# Design review: a minibinder against prophage minor tail protein Z

The target is prophage minor tail protein Z (GPZ).

Target sequence: MIEITSDAIERVGTLLADVPKGAERVFASAMNRGISRVKTQAIKQVKTVYAVNGAALTKATRINITKASTGNLAGFVSFSGVKIPLFKFKVTPTKPGAGKQVRAAVKKGGSGTPFEDAFIAEMKANGHTGVFERTGRKRFPIEEKMGLSAAQMVGNEDIIDGLEKEAQELVNERIIHEMNRILNGYGG

Starting binder, the first template: MSRKNRPPKYRFIYYVIWDGYISIDKVLEMAKKRFPDLKEDVDEILALGSDEEKKEALKKLLRQ

Predicted complex (target, then binder):
Amino acid sequence: MIEITSDAIERVGTLLADVPKGAERVFASAMNRGISRVKTQAIKQVKTVYAVNGAALTKATRINITKASTGNLAGFVSFSGVKIPLFKFKVTPTKPGAGKQVRAAVKKGGSGTPFEDAFIAEMKANGHTGVFERTGRKRFPIEEKMGLSAAQMVGNEDIIDGLEKEAQELVNERIIHEMNRILNGYGG
Amino acid sequence: MSRKNRPPKYRFIYYVIWDGYISIDKVLEMAKKRFPDLKEDVDEILALGSDEEKKEALKKLLRQ
């Protein structure tokens, strides 16, 4: 949850009391700047925390917004998609073969966790390289190991807290800007 | 590329509210309209006794 608060609520209401929907217009416009910032910055913050390949993240992620309006001073930023293959995170080795232990880390700054039953393989049909593991004691079937989805990564509490702070700062800046536009744009 | 067994999709929803200027009940109605699959869960949240309880329940719901 990203909650925007401001001590400016009463001040804006007072200053724009004679402007039709003046306060609501200021808040909706400022809120939509904050919502847009959350949309653009969430992926940047994921990339600072998680060791995910940027192209894989973009390909696997759908982002939708619902804007605020003068009648509804709330909005949504929705992140959806499938889990990203573990191979698209920090994984060693990077090529098939040769008895090396697979290690993987989804977050930056670690040496990773060993996956004793996993191996790197390339699928001949499409050239896809991934981390795989046998589901039983036989050579087949195998299952590709998956990392996190964008939805799971943007749910990180530190990312949410940072986005809330950034959105709050932007909204406060935009309140003053929009108030001046409405007062000057109405020409008296 | 055709799919018989589609992988599960995950969703995380940031909701951005102006606290103190829009009621949580209005936010819940918006969420129900925008995310019809959550209708029953949202209706249960609307039945809670306080705005703080509703906010916490919505927070949990949208992290799924």
């Amino acid at each position: 949850m990203i909650e925007i608060t401001s001590d400016a609520i009463e001040r804006v209401g007072t200053l724009l009391a004679d402007v039709p929907k003046g306060a609501e217009r200021v808040f909706a416009s400022a809120m939509n700047r904050g919502i847009s910032r959350v949309k653009t910055q969430a992926i940047k913050q994921v990339k600072t925390v998680y060791a995910v390949n940027g192209a894989a993240l973009t390909k696997a992620t759908r982002i939708n917004i619902t804007k605020a309006s003068t009648g509804n001073l709330a909005g949504f930023v929705s992140f959806s998609g499938v889990k990203i293959p573990l191979f698209k995170f920090k994984v060693t080795p990077t090529k098939p073969g040769a008895g090396k232990q697979v290690r993987a880390a989804v977050k930056k700054g670690g040496s990773g966790t060993p996956f004793e039953d996993a191996f790197i393989a390339e699928m001949k049909a499409n050239g896809h390289t991934g981390v795989f593991e046998r589901t039983g004691r036989k050579r087949f079937p195998i299952e590709e190991k998956m990392g996190l989805s964008a939805a799971q990564m943007v749910g990180n509490e530190d990312i949410i807290d940072g986005l809330e702070k950034e959105a709050q700062e932007l909204v406060n800046e935009r309140i003053i800007h929009e108030m001046n536009r409405i007062l000057n744009g109405y020409g008296g | 590329m055709s799919r018989k067994n589609r992988p599960p999709k995950y969703r995380f929803i940031y909701y951005v509210i102006w606290d103190g200027y829009i009621s949580i009940d209005k936010v819940l109605e918006m969420a129900k309209k925008r995310f019809p699959d959550l209708k029953e869960d949202v209706d249960e949240i609307l039945a809670l006794g306080s705005d703080e309880e509703k906010k916490e329940a919505l927070k949990k719901l949208l992290r799924q």

All structures here are models, and every effect on binding is a computed estimate that no experiment has tested.

## 1. M30Q

Met30, in the binder's first helix, rests against target Asn72, Ala74 and Phe76. With glutamine in its place, the modelled interface is about as good as before, and the template is kept. The variant's placement on the target is too uncertain to say what Gln30 touches.

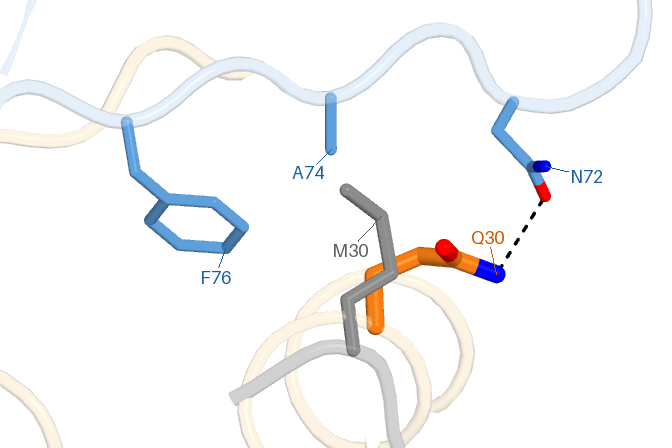
M30Q beside target Asn72, Ala74 and Phe76, with the old side chain in gray, the new one in orange and target residues in blue. These views use one predicted model apiece and draw its polar contacts as dashes; some don't hold up in repeat predictions, and the text doesn't count them.

## 2. I13P

Proline replaces Ile13, a residue of the binder's first strand that lies against target Phe76 and Ser78. The change is computed to be unfavorable and is dropped. No reliable arrangement emerges, but proline lacks an amide hydrogen and restricts the backbone, so it probably disturbs the strand that pairs with the target.

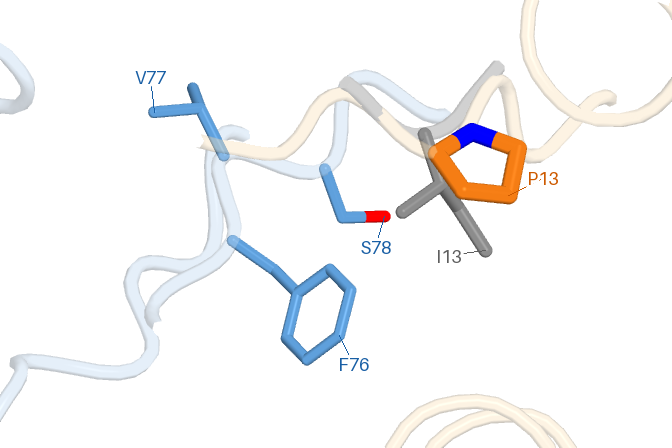
I13P with target Phe76, Val77 and Ser78.

## 3. R34E

Arg34, in the binder's first helix, hydrogen-bonds to target Thr66. Changing it to glutamate improves the modelled interface, and R34E enters the template. Glu34 keeps a hydrogen bond to Thr66 and also packs against that residue and target Phe76. The shorter side chain may fit this strand surface more closely, though the reversed charge could also contribute.

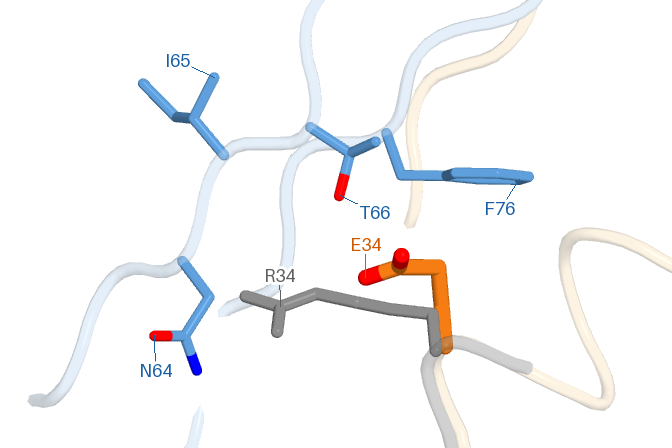
R34E near target Asn64, Ile65, Thr66 and Phe76.

## 4. F12K

Binder Phe12, in the loop before the strand, contacts target Val38, Phe79 and Ile160. When it becomes lysine, the modelled interface deteriorates, so the template is unchanged. Lys12 forms a backbone hydrogen bond with target Phe79 and touches Ala151 and Gly155. Binder Tyr10 gains contacts, while Glu34 loses target Phe76. Removing an aromatic ring from a hydrophobic patch plausibly costs more here than the new contacts return.

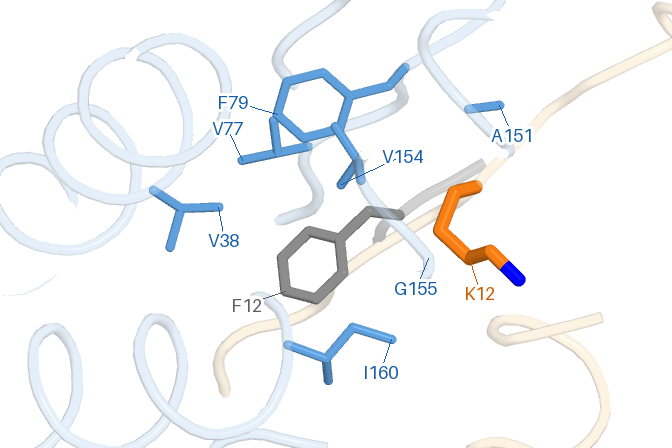
F12K among target Val38, Phe79, Ala151, Gly155 and Ile160.

## 5. I13P

In the template carrying Glu34, binder Ile13 touches target Phe76 and shares a backbone hydrogen bond with Val77. Proline here is computed to be strongly unfavorable and is not adopted. Its contacts cannot be assigned with confidence; disrupted strand pairing is again the likely cause.

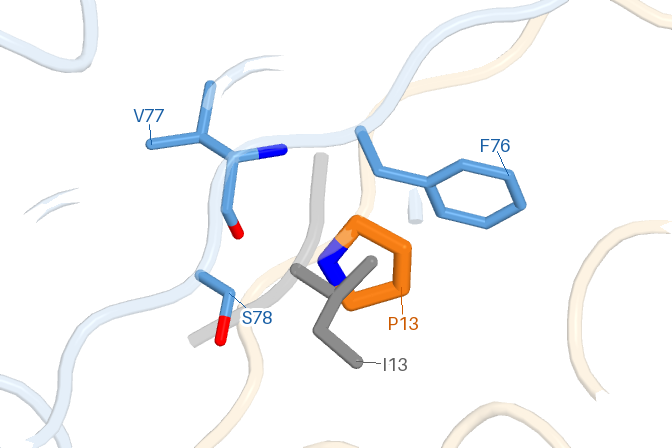
I13P alongside target Phe76, Val77 and Ser78.

## 6. R11P

This variant puts proline at binder Arg11, a loop residue that only grazes target Ser78, Phe79 and Ala151. The modelled interface deteriorates, and arginine stays. Pro11 makes only faint contact with Ser78. Such marginal contacts explain little, although proline may restrict how the loop leads into the strand.

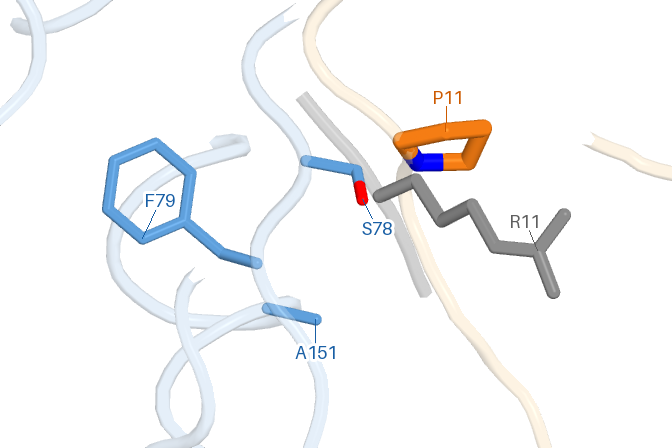
R11P near target Ser78, Phe79 and Ala151.

## 7. Y10H

Histidine replaces Tyr10, a binder loop residue resting on target Ala151. The computed effect is roughly neutral, leaving the template as it is. The binder shifts, and His10 forms a backbone hydrogen bond with target Gly81, hydrogen-bonds to Ser149 and touches Lys83 and Gln152. Losses elsewhere may offset these gains: binder Tyr21 leaves target Ala23 and Glu24, and binder Arg63 loses its salt bridge to Asp161.

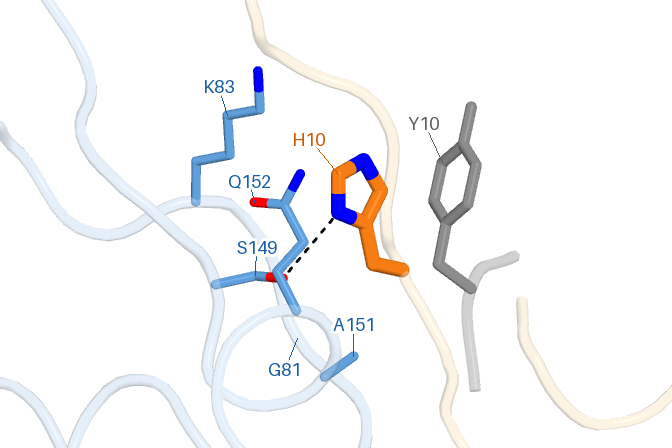
Y10H, with the old binder overlaid on the new pose, near target Gly81, Lys83, Ser149, Ala151 and Gln152.

## 8. F12K and Y15A

Binder Phe12, which contacts target Val38, Phe79 and Ile160, becomes lysine. Strand residue Tyr15, which touches target Met1 and pairs with the Ile2 backbone, becomes alanine. Together they improve the modelled interface, and both are carried forward.

Lys12 bonds to the backbone of target Phe79 and lies against Ala151, Val154 and Gly155. Ala15 keeps the Ile2 pairing and touches target Phe76. Since F12K alone is unfavorable on the same template, Y15A makes the difference, perhaps by giving the strand room to settle. Whether lysine helps once alanine is present remains unknown.

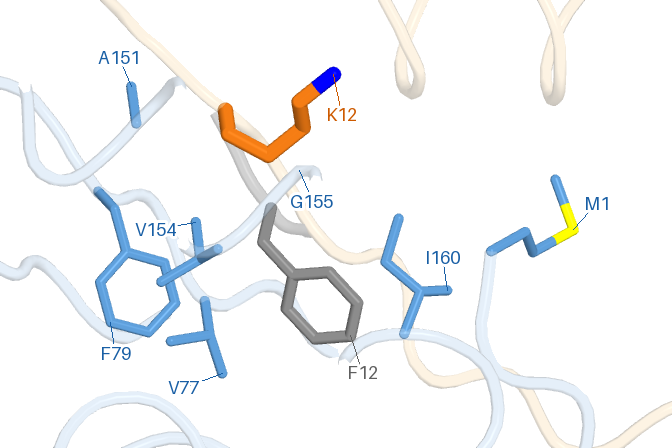
F12K in the paired variant, with target residues including Phe79, Ala151, Val154 and Gly155.

## 9. Y21R

Tyr21, in the loop after the binder's strand, leans on target Leu73. Arginine at this position is computed to be favorable and joins the template. Arg21 contacts target Phe27, and the binder shifts: Ile13 now pairs with target Phe79, Ala15 with Val77, and Val16 with Ile2. The strand has in effect slipped by one residue, changing which way its side chains face. The benefit may owe as much to this new register as to arginine's own contact.

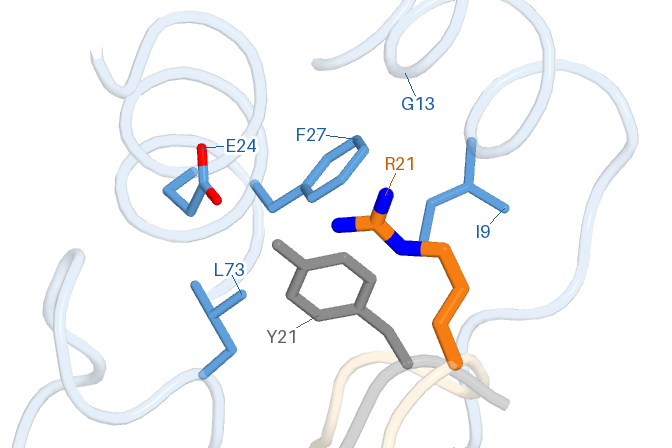
Y21R with target Ile9, Gly13, Glu24, Phe27 and Leu73.

## 10. Y14K and V16F

Both changes fall in the binder's strand, where Tyr14 touches target Ser78, and Val16 touches Phe76 and pairs with Ile2. The modelled interface deteriorates, and neither is kept.

Lys14 pairs with target Val77 and forms a salt bridge with Glu164. Phe16 pairs with target Gly75 and sits among Ile2, Met31, Ile35 and Val38. Binder Ile13, however, loses its bond to Phe79. The strand appears to return to its earlier register, which may outweigh the attractive local contacts. Neither change can be blamed separately.

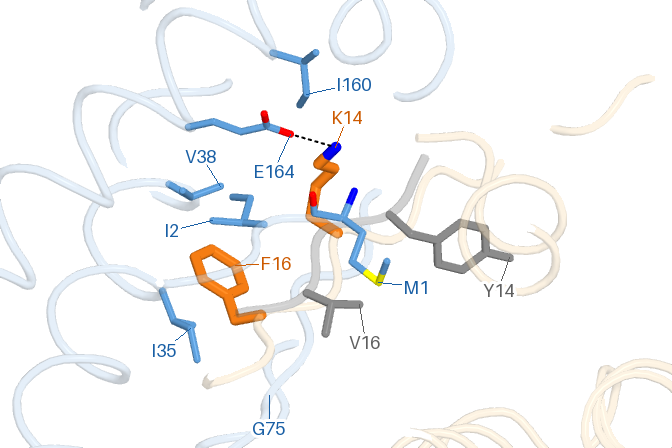
Y14K and V16F with target residues including Ile2, Ile35, Val38, Gly75, Ile160 and Glu164.

## 11. D19I

Asp19, at the end of the binder's strand, contacts target Phe27 and Leu73 and bonds to the Leu73 backbone. With isoleucine there, the modelled interface deteriorates sharply, so aspartate remains. The binder moves, placing Ile19 among target Ile4, Ile9, Met31 and Ile35 and pairing it with Gly75, which binder Ile17 no longer packs against. The new hydrophobic side chain probably competes for the site of Ile17 and pulls the strand out of alignment.

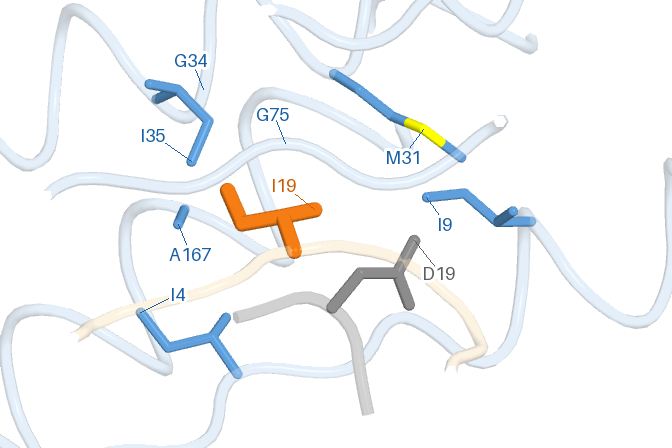
D19I, with the old binder overlaid on the new pose, among target Ile4, Ile9, Met31, Ile35 and Gly75.

## 12. A15T

Binder Ala15 meets the target through a backbone hydrogen bond with Val77. Threonine improves the modelled interface, and this variant becomes the template. Thr15 retains that bond, packs against Val77, and hydrogen-bonds to target Glu164 and the Met1 backbone. A compact, strand-favoring side chain with both a methyl and a hydroxyl seems well matched to this partly polar site.

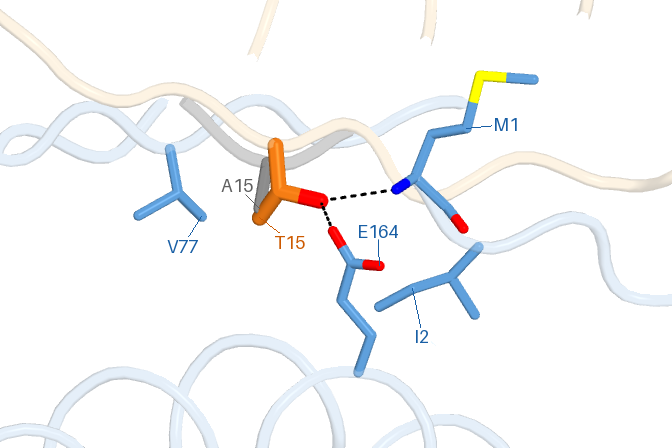
A15T with target Met1, Ile2, Val77 and Glu164.

## 13. I13P

Binder Ile13 now pairs with the backbone of target Phe79 and rests on Ala151 and Gly155. In this setting, proline is computed to be highly unfavorable, and isoleucine is retained. The model offers no dependable placement. Proline is unfavorable in both strand registers, which suggests a backbone requirement more than the loss of any particular contact.

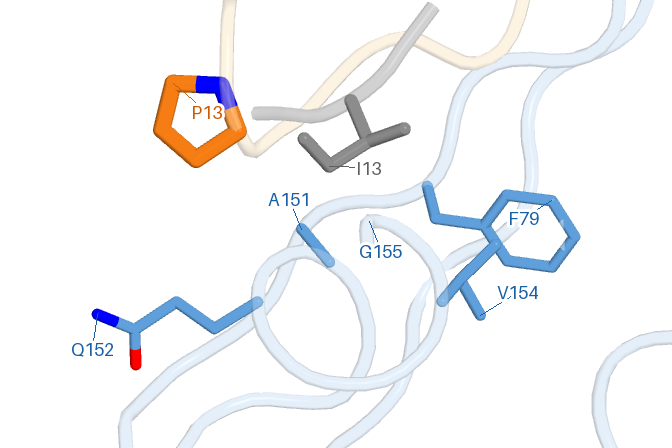
I13P near target Phe79, Ala151, Gln152, Val154 and Gly155.

## 14. W18S

Trp18, in the binder's strand, covers target Met1, Ile2, Glu3 and Ala74 and forms backbone hydrogen bonds with Ile2 and Ile4. Substituting serine causes a large deterioration of the modelled interface, and the change is discarded. Ser18 merely brushes target Ile2, Ile4, Met31 and Leu73, without the backbone bonds, and binder Thr15 loses its hydrogen bond to Glu164. The broad indole ring likely helps hold the target's N-terminal strand against the binder.

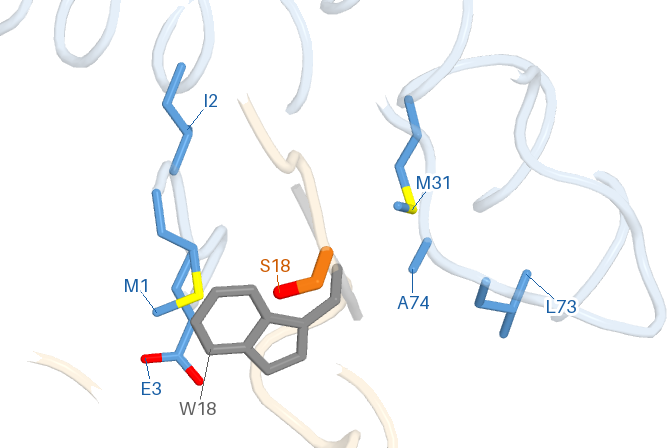
W18S with target Met1, Ile2, Glu3, Met31, Leu73 and Ala74.

## 15. R11Y and E34F

Tyrosine replaces binder loop residue Arg11, which lightly touches target Phe79, Ser80 and Ala151. Phenylalanine replaces helix residue Glu34, which contacts target Thr66 and Phe76 and hydrogen-bonds to Thr66. The combination is computed to be unfavorable, and the template stands.

Tyr11 gains a backbone bond to target Gly81 and contacts with Lys83, Ser149 and Gln152. Phe34 keeps the packing but cannot make the Thr66 hydrogen bond, and binder Thr15 loses its packing on Val77. These losses may account for the result, but the changes are not tested apart.

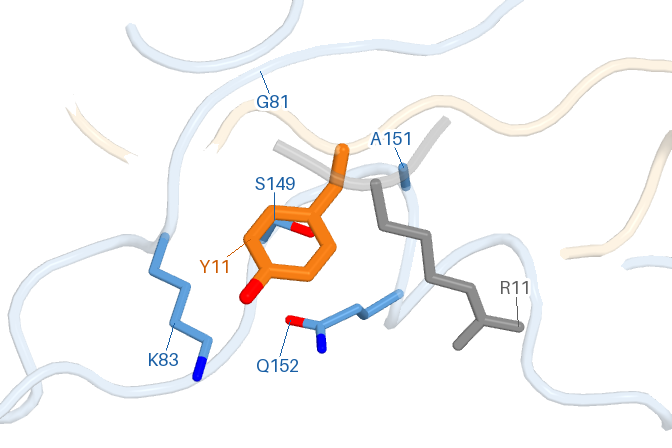
R11Y near target Gly81, Lys83, Ser149, Ala151 and Gln152.

## The resulting design

The best design is variant 12, which differs from the start by F12K, Y15T, Y21R and R34E. Its modelled interface is much improved and is predicted with confidence.

Final sequence: MSRKNRPPKYRKIYTVIWDGRISIDKVLEMAKKEFPDLKEDVDEILALGSDEEKKEALKKLLRQ

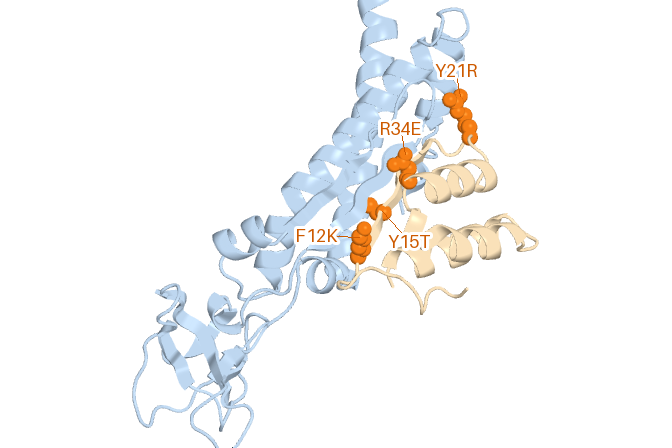
The whole final complex, with the target in pale blue, the binder in pale orange and side chains that differ from the start as orange spheres.

## What this target wants from a binder

The predictions favor a binder strand, residues 13 to 19, that pairs with target Leu73 to Phe79 along one edge and Ile2 to Ile4 along the other. In the preferred register, hydrophobic Ile13 meets target Ala151 and Gly155, and Ile17 reaches Ile2, Ile4, Met31 and Ile35, although position 17 is never varied. Position 15 does best with a compact hydrogen-bonding residue such as threonine, and position 18 with the large aromatic ring of tryptophan.

Around the strand, the models favor arginine at binder position 21, near target Phe27, and glutamate at 34, against Thr66 and Phe76. Lysine at 12 is supported only together with a smaller residue at 15.

The predictions argue against proline at 11 or 13, shrinking Trp18 to serine, and replacing Asp19 with hydrophobic isoleucine. They also disfavor Y14K with V16F, and R11Y with E34F. Added local contacts can accompany a poorer modelled interface, so each change should be checked for its effect on pairing along the whole strand.